Scientist: The surface this nanobody covers on its target, a YCII-related domain-containing protein, takes in a helical face and the strands beside it.

The target sequence is MQYALLIYGDEKAWEARDEQDRKATMEAHAKYAGLLQSRGAMLGGKELTNSSTATTVRNSGDVGVTDGPYAETAEQLGGFYLIEAPDLDAAIELAKQLPEPIVEVRPIVDNPEM

The starting nanobody is QVQLVESGGALVQPGGSLRLSCAASGFTFNNIDDRWYRQAPGKEREWVAYINGDGGDTSYEDSVKGRFTISRDDARNTVYLQMNSLKPEDTAVYYCAKLYQLGWFYFSTSWGQGTQVTVSS

Here is the predicted structure of the unmutated complex.
């Protein structure tokens, strides 16, 4: 079963990290990826640019295009891991080890019969 | 972009040995792990061996355990596969793959072009 581990955070806090903190963050995620790989759980990871670079397109009625993210919240989606786990409890245990403060565990649609 | 070049593939007799190399060049990123795969004619690509980025953890597909050894030379950005007691069933194109970290949670796999190993009398 596949899960998305959606990483949310305060972008001002992420941008305020100095060079040493940025390297520590890099190393923490490298170790986490190694953990996922050792369990056959690593499917991928992507990092998004700052939400100020987002564009929101609304296709209801006339097409609307606005600068910025869909939701203007204090915490923004910064990236995600995609993982394989046997069940939600296992996915949550892996998420608890992710080195970021806010992680949303979202099951990915599994439809073998379609 | 990282480029991977495998070498060391050859024609050998059953029971022989080969050492494959996979050298990385280009802009380097943090290398999380290295893997070897192989693909025999008419078959799907299969995993063979794994080593993590610090070299402390290795694993192997059951049919090669005790015969194949994966290792790293970090100074040369190279991963090796030592293949001993070769069997005709080991005949395949061998591919290396390296998992790189490009950002905090951005990861990408680079693949080599492959090197042919043929085990035949």
């Amino acid at each position: 079963m596949q899960y998305a581990l959606l990483i949310y955070g305060d972008e001002k806090a992420w941008e305020a990290r100095d060079e040493q903190d940025r390297k520590a963050t890099m190393e923490a995620h490298a170790k986490y990826a190694g953990l996922l790989q050792s369990r056959g759980a690593m499917l991928g990871g992507k990092e998004l640019t700052n939400s100020s670079t987002a564009t929101t397109v609304r296709n209801s009625g006339d097409v609307g295009v606005t600068d910025g993210p869909y939701a203007e919240t204090a915490e923004q989606l910064g990236g995600f891991y995609l993982i394989e786990a046997p069940d939600l409890d296992a996915a949550i245990e892996l998420a608890k080890q992710l080195p970021e403060p806010i992680v949303e565990v979202r099951p990915i649609v599994d439809n073998p019969e379609m | 972009q990282v480029q991977l070049v495998e070498s060391g593939g050859a024609l050998v007799q059953p029971g022989g040995s080969l050492r494959l190399s996979c050298a990385a060049s280009g802009f380097t990123f943090n290398n999380i792990d290295d893997r070897w795969y192989r693909q025999a004619p008419g078959k799907e690509r299969e995993w063979v061996a794994y080593i993590n980025g610090d070299g402390g953890d290795t694993s192997y597909e059951d049919s090669v355990k005790g015969r194949f050894t994966i290792s790293r030379d970090d100074a040369r950005n190279t991963v090796y596969l030592q293949m001993n007691s070769l069997k005709p069933e080991d005949t395949a194109v061998y591919y290396c793959a390296k998992l790189y970290q490009l950002g905090w949670f951005y990861f990408s796999t680079s693949w080599g072009q492959g090197t042919q190993v043929t085990v035949s009398s």

How do they meet?

Colleague: Every structure and outcome here is a computed prediction, not a laboratory measurement. Numbering runs sequentially along each chain, without an antibody scheme. The binder's CDR3 loop lays W104, F105 and F107 against the target and forms backbone hydrogen bonds with the target strand at G45 and K46. Binder I32, D33, L99 and Q101 meet the helical face.

Scientist: What does the binder mutation Y106D do in CDR3?

Colleague: It is predicted to boost binding, and this variant becomes the running best. Tyrosine rests against target K46, whereas the negatively charged aspartate forms a salt bridge with it. Binder F107 also gains a backbone hydrogen bond to that lysine.

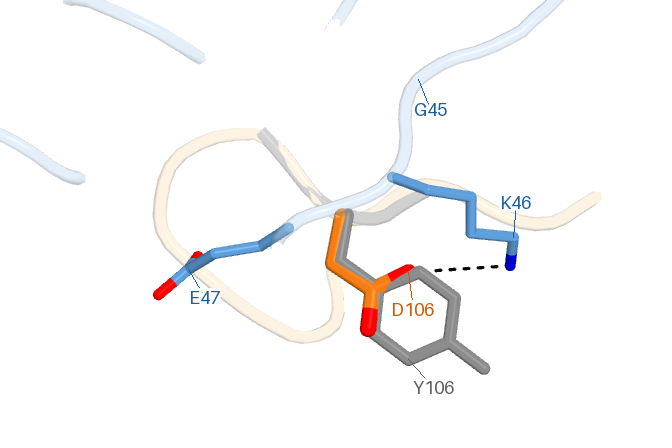
Y106D beside target G45, K46 and E47, with the old side chain gray, the new one orange and target residues blue. In every panel, a dashed line is a polar contact in that particular model; the description keeps to bonds found in a majority of the models.

Scientist: And W104K, in the same loop?

Colleague: Predicted binding is about unchanged, so tryptophan stays. Its ring contacts target W14, R17, R22, T25 and M26. Lysine instead lies along target T25, H29 and E47, forming a salt bridge with E47 but approaching the positive R17. Binder F105 loses its backbone hydrogen bond to E47. The gains and losses may roughly cancel.

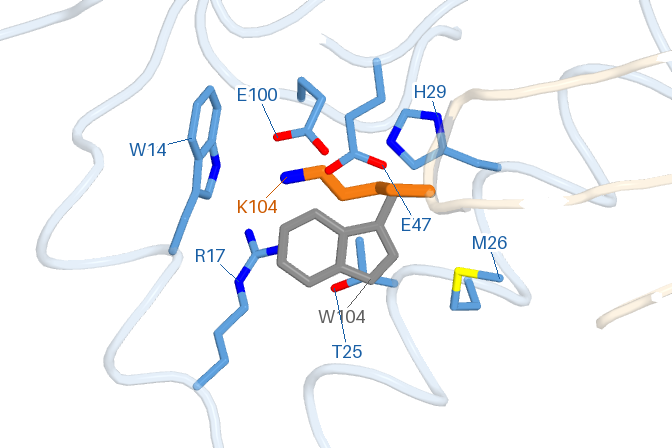
W104K among target W14, R17, T25, M26, H29 and E47.

Scientist: What about D106N?

Colleague: The variant is about as likely to bind, by the model, and aspartate is retained. Asparagine gives up the salt bridge and only grazes target G45, K46 and E47. That suggests the earlier gain owes more to replacing tyrosine with a small polar residue than to the charge.

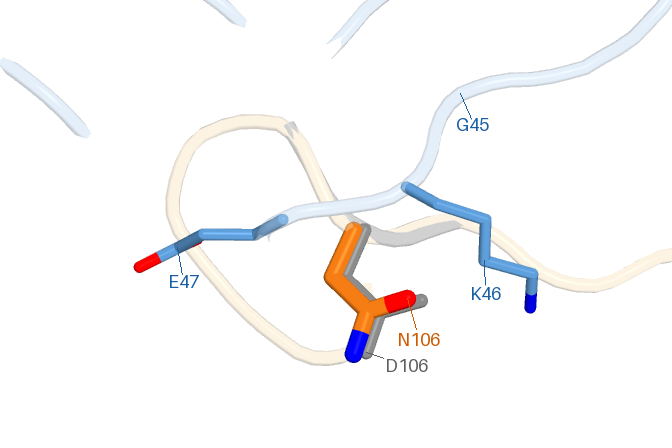
D106N beside target G45, K46 and E47.

Scientist: Suppose R35N in CDR1 comes with F105V in CDR3.

Colleague: The pair is strongly disfavored by the calculation. In the running best, R35 only brushes target Q37, while F105 nestles among target I7, H29, E47, G78, G79 and Y81. Valine may be too small for that pocket, but the variant has no reliable placement on the target, and neither mutation can be blamed alone.

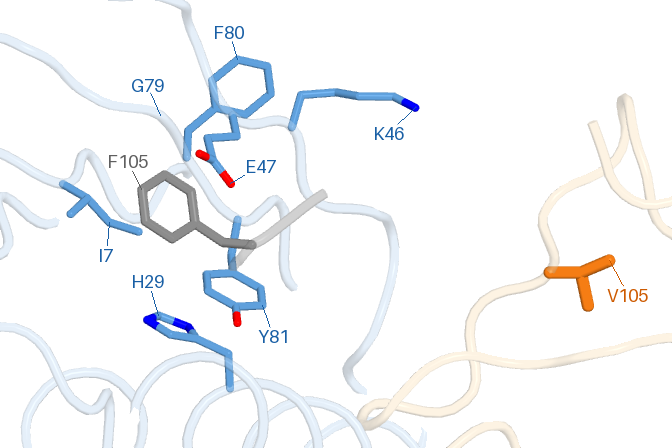
F105V laid onto the earlier design's pose, with target I7, H29, E47, G79 and Y81.

Scientist: How does F107N fare in CDR3?

Colleague: It is expected to hurt badly. Phenylalanine sits against target H29, A33, M42 and Y81 while its backbone pairs with target G45. No dependable arrangement emerges with asparagine. A short polar amide is probably a poor match for this largely hydrophobic patch.

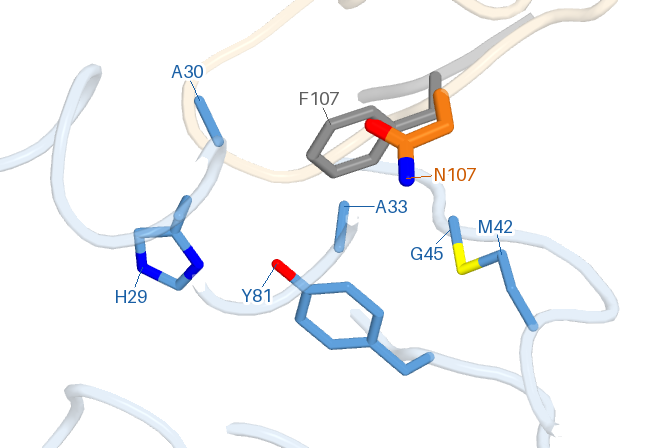
F107N laid onto the earlier design's pose, with target H29, A33, M42, G45 and Y81.

Scientist: What about F29W in CDR1 together with F105W?

Colleague: This variant is predicted to bind more tightly, and both mutations join the running best. W29 reaches target M26, where F29 has no steady contact. W105 keeps the phenylalanine's neighbors, adds target W14 and E100, and hydrogen-bonds to the backbone of target G78. Its larger ring, with an NH donor, plausibly suits the pocket, though the credit belongs to the pair.

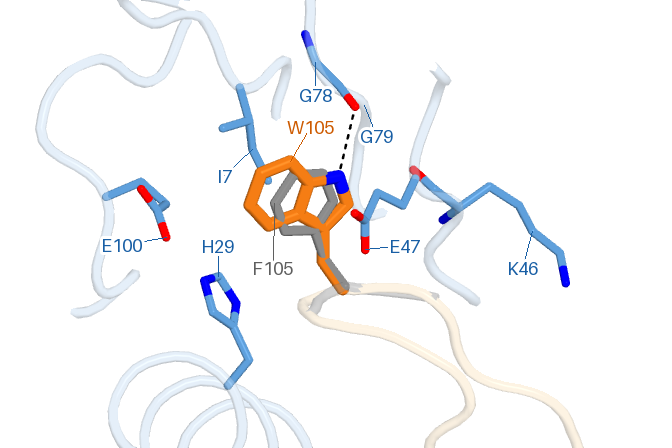
F105W among target I7, H29, K46, E47, G78, G79 and E100.

Scientist: And D33G in CDR1?

Colleague: It is far more likely to bind, by the model, and becomes the running best. In this background, aspartate and glycine alike only skim target Q37, and the changes lie nearby. The backbone of binder I32 now hydrogen-bonds to Q37, and binder R35 bonds to both Q37 and the backbone of target M42. Binder W29, N30 and I32 give up packing against target M26, A30 and A33, respectively. Glycine's flexibility may let the loop settle differently against the helix.

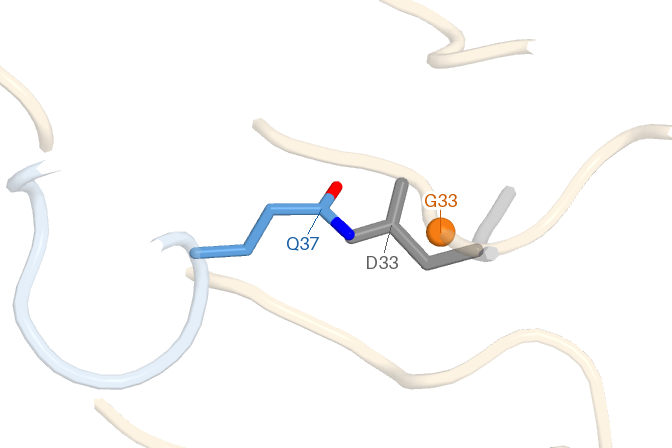
D33G beside target Q37.

Scientist: What happens with S59M in CDR2?

Colleague: It is predicted to diminish binding sharply. Serine touches target S38 and hydrogen-bonds to its backbone, while methionine, longer and without a hydroxyl, hardly contacts it. The newly formed hydrogen bonds of binder I32 and R35 also vanish, suggesting that the disturbance spreads to CDR1.

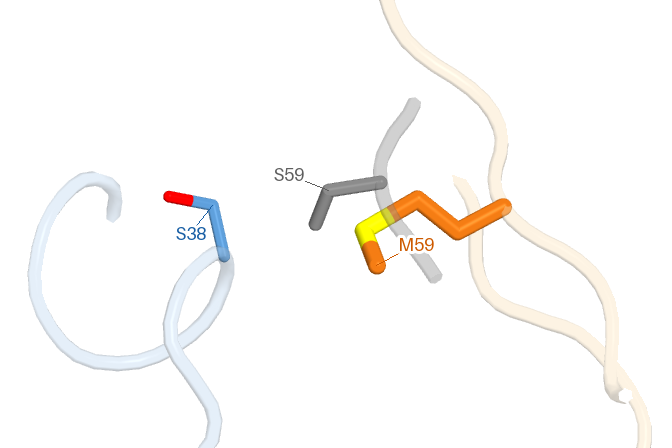
S59M beside target S38.

Scientist: Back in CDR3, what does W104V do?

Colleague: The variant is predicted to bind more weakly. Valine touches target T25, M26 and H29, but loses tryptophan's contacts with target W14, R17 and R22. Binder W105 also loses its bond to target G78. Unlike lysine, valine offers no salt bridge, which may leave the lost contacts uncompensated.

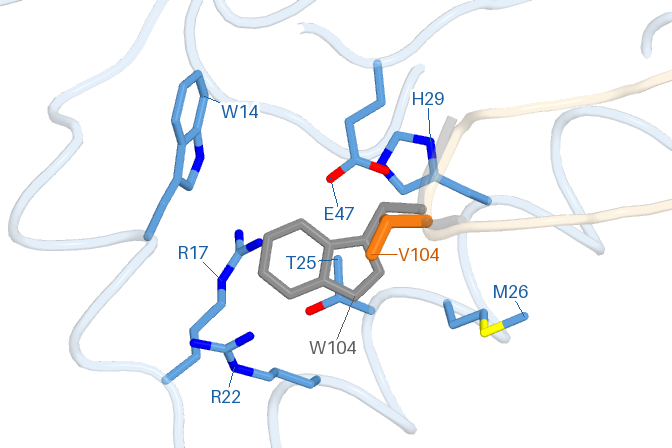
W104V among target W14, R17, R22, T25, M26 and H29.

Scientist: And G33E combined with W104P?

Colleague: Together they are expected to hurt greatly. Glutamate gains its own hydrogen bond to target Q37, but binder I32 and R35 lose theirs. Proline contacts target T25, M26 and H29, yet lacks tryptophan's reach and, having no backbone NH, loses the bond to target E47. Either mutation could contribute.

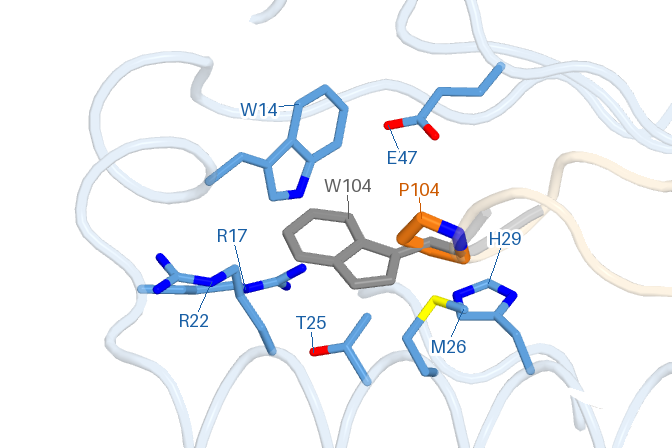
W104P among target W14, R17, R22, T25, M26, H29 and E47.

Scientist: What about R35L by itself?

Colleague: The calculation strongly disfavors it. Leucine still leans on target Q37, but cannot make arginine's hydrogen bonds to Q37 and the backbone of target M42. Binder I32 loses its bond to Q37, and binder L99 its contact with M42. Packing alone seems insufficient here.

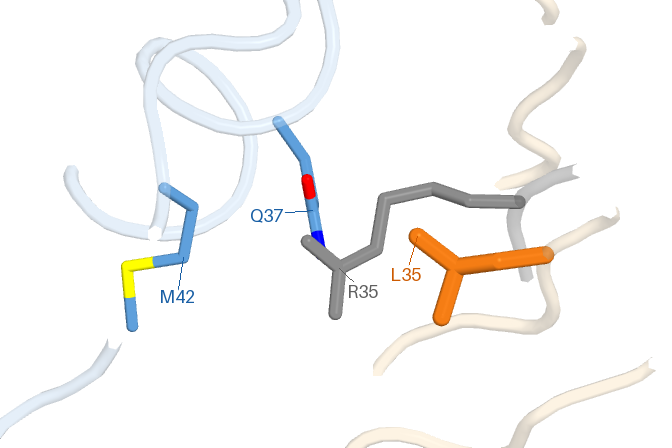
R35L beside target Q37 and M42.

Scientist: Suppose W104P is paired with W105F.

Colleague: That variant is less likely to bind, by the model. Proline again lacks the contacts with target W14, R17 and R22. Phenylalanine stays in the pocket but loses target W14, E100 and the hydrogen bond to G78, and neither position keeps its backbone bond to target E47. The setback is milder than with G33E and W104P, hinting that glutamate carries part of that earlier cost.

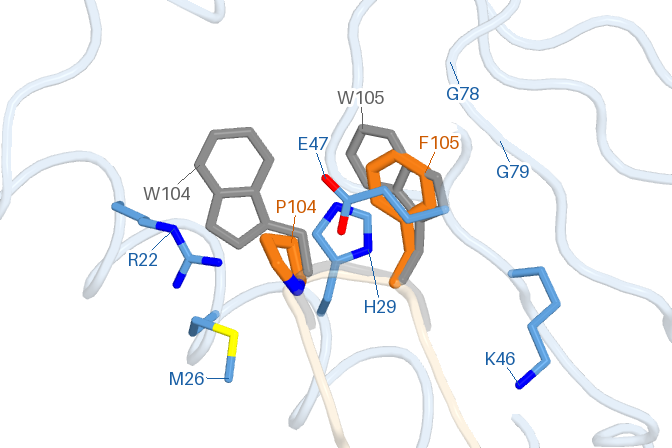
W104P and W105F with target R22, M26, H29, K46, E47, G78 and G79.

Scientist: How does R35Y compare with the running best?

Colleague: It is predicted to bind far more weakly. Tyrosine both touches and hydrogen-bonds to target Q37, but misses the backbone of target M42. Binder I32 loses its bond to Q37, and binder framework residue W47 parts from target R39. Arginine's long, flexible side chain, with several donors, may be what allows it to bridge Q37 and M42.

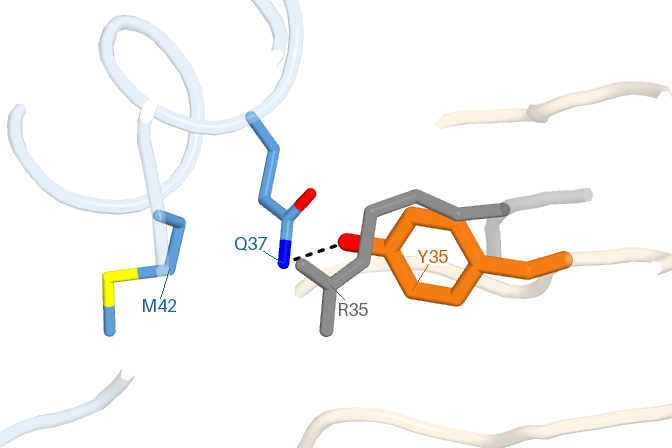
R35Y beside target Q37 and M42.

Scientist: What does F107S do?

Colleague: It is predicted to diminish binding severely, and the model cannot place the variant with any certainty. In the running best, the ring covers target A33, M42, G45 and Y81. Serine, like asparagine, probably supplies too little nonpolar surface to replace it.

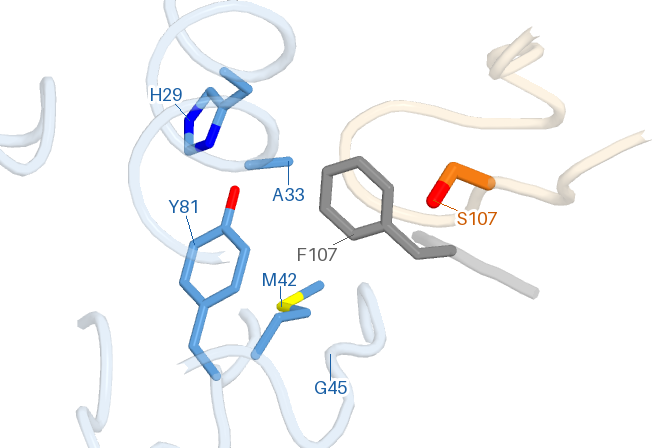
F107S with target H29, A33, M42, G45 and Y81.

Scientist: And L99V, near the base of CDR3?

Colleague: It is expected to hurt a great deal. Leucine spans target Q37 and M42, whereas the shorter valine reaches only Q37. Binder I32 and R35 both lose their hydrogen bonds to Q37, so leucine may help hold that glutamine in position for them.

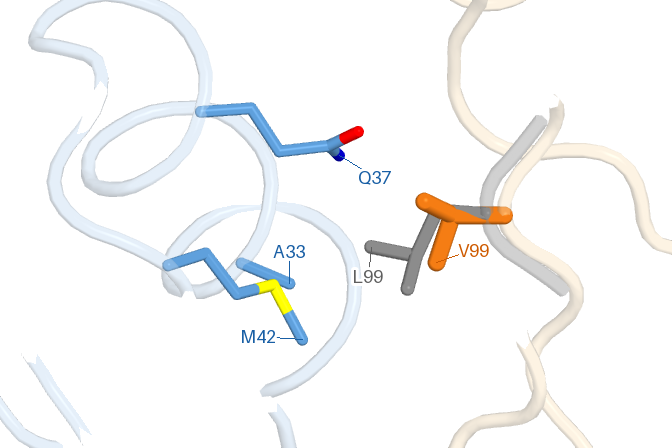
L99V with target A33, Q37 and M42.

Scientist: What about Q101Y with F107L, both in CDR3?

Colleague: The variant is much less likely to bind, by the model, and has no trustworthy pose. Q101 lies against target M26 and A30 and hydrogen-bonds to the M26 backbone. Tyrosine might crowd that spot, and leucine might underfill the phenylalanine's patch, but their effects cannot be separated.

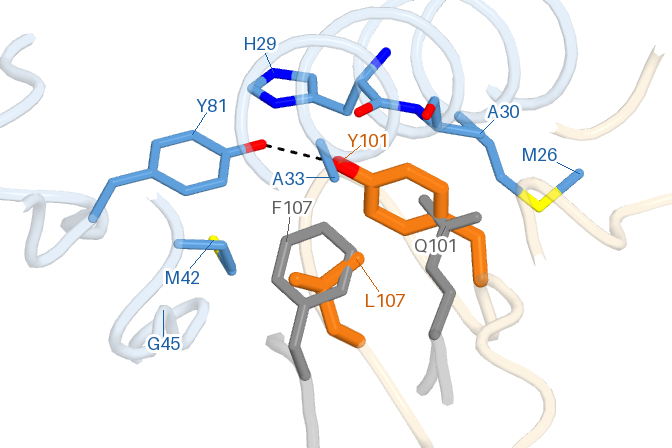
Q101Y and F107L with target M26, A30, A33, M42, G45 and Y81.

Scientist: How does D34S fare in CDR1?

Colleague: It is heavily disfavored by the calculation. Aspartate merely grazes target Q37, and serine makes no lasting contact. Binder D106 gains packing against target E47, while binder F107 loses it against target G45. These small shifts do not explain so large an effect.

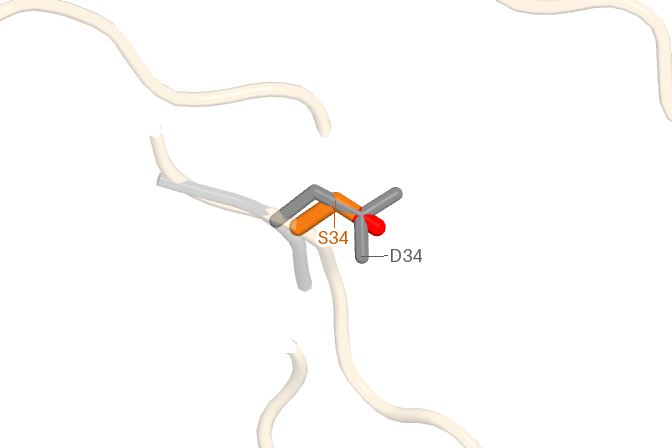
D34S, with no target residue close enough to be drawn.

Scientist: And L99D?

Colleague: This variant is predicted to bind much more weakly. Aspartate hydrogen-bonds to target Q37 but gives up leucine's contact with target M42. Binder I32 and R35 lose their bonds to Q37, and binder F107 its packing against target G45. As with valine, the shorter reach may leave the surrounding network unsupported.

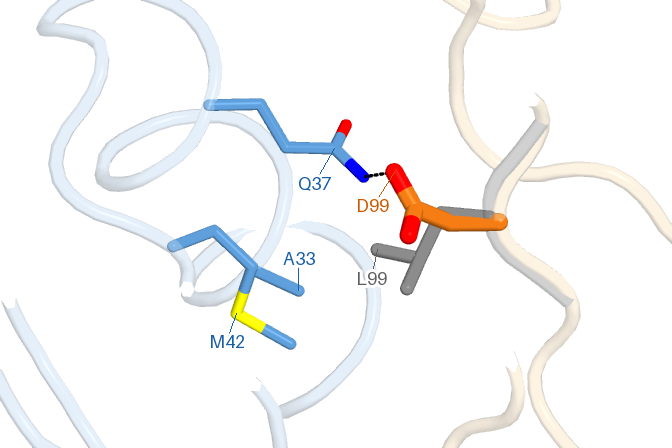
L99D with target A33, Q37 and M42.

Scientist: Which design comes out best overall?

Colleague: The one carrying F29W, D33G, F105W and Y106D. It is predicted to bind far more tightly than the start, with a confidently modelled interface.

Its sequence is QVQLVESGGALVQPGGSLRLSCAASGFTWNNIGDRWYRQAPGKEREWVAYINGDGGDTSYEDSVKGRFTISRDDARNTVYLQMNSLKPEDTAVYYCAKLYQLGWWDFSTSWGQGTQVTVSS

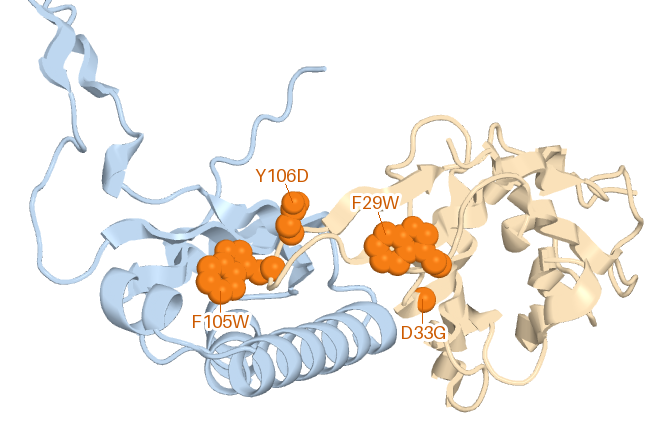
The whole final complex, with the target pale blue, the binder pale orange and side chains that differ from the start as orange spheres.

Scientist: So what does this target want from a binder?

Colleague: The predictions favor a CDR3 that pairs its backbone with target G45 and K46 and sets large aromatic rings beside them. That means binder F107 on the patch around target M42 and Y81, and W105 in the pocket by target I7 and G78, although position 105 never changes alone. Binder position 106 suits a small polar residue, charged or not. At 104, tryptophan is favored over valine, and lysine matches it in an earlier background.

Around target Q37, the predictions favor a cooperating set of binder residues: glycine at 33, arginine at 35 bridging to the target's M42 backbone, and leucine at 99 for nonpolar support. They also favor keeping binder S59 against target S38, and binder D34 for reasons the contacts leave unclear.

They disfavor small polar residues at 107, both combinations with proline at 104, and mutations that break the binder's I32 and R35 hydrogen bonds to target Q37, even when the new side chain makes a bond of its own there.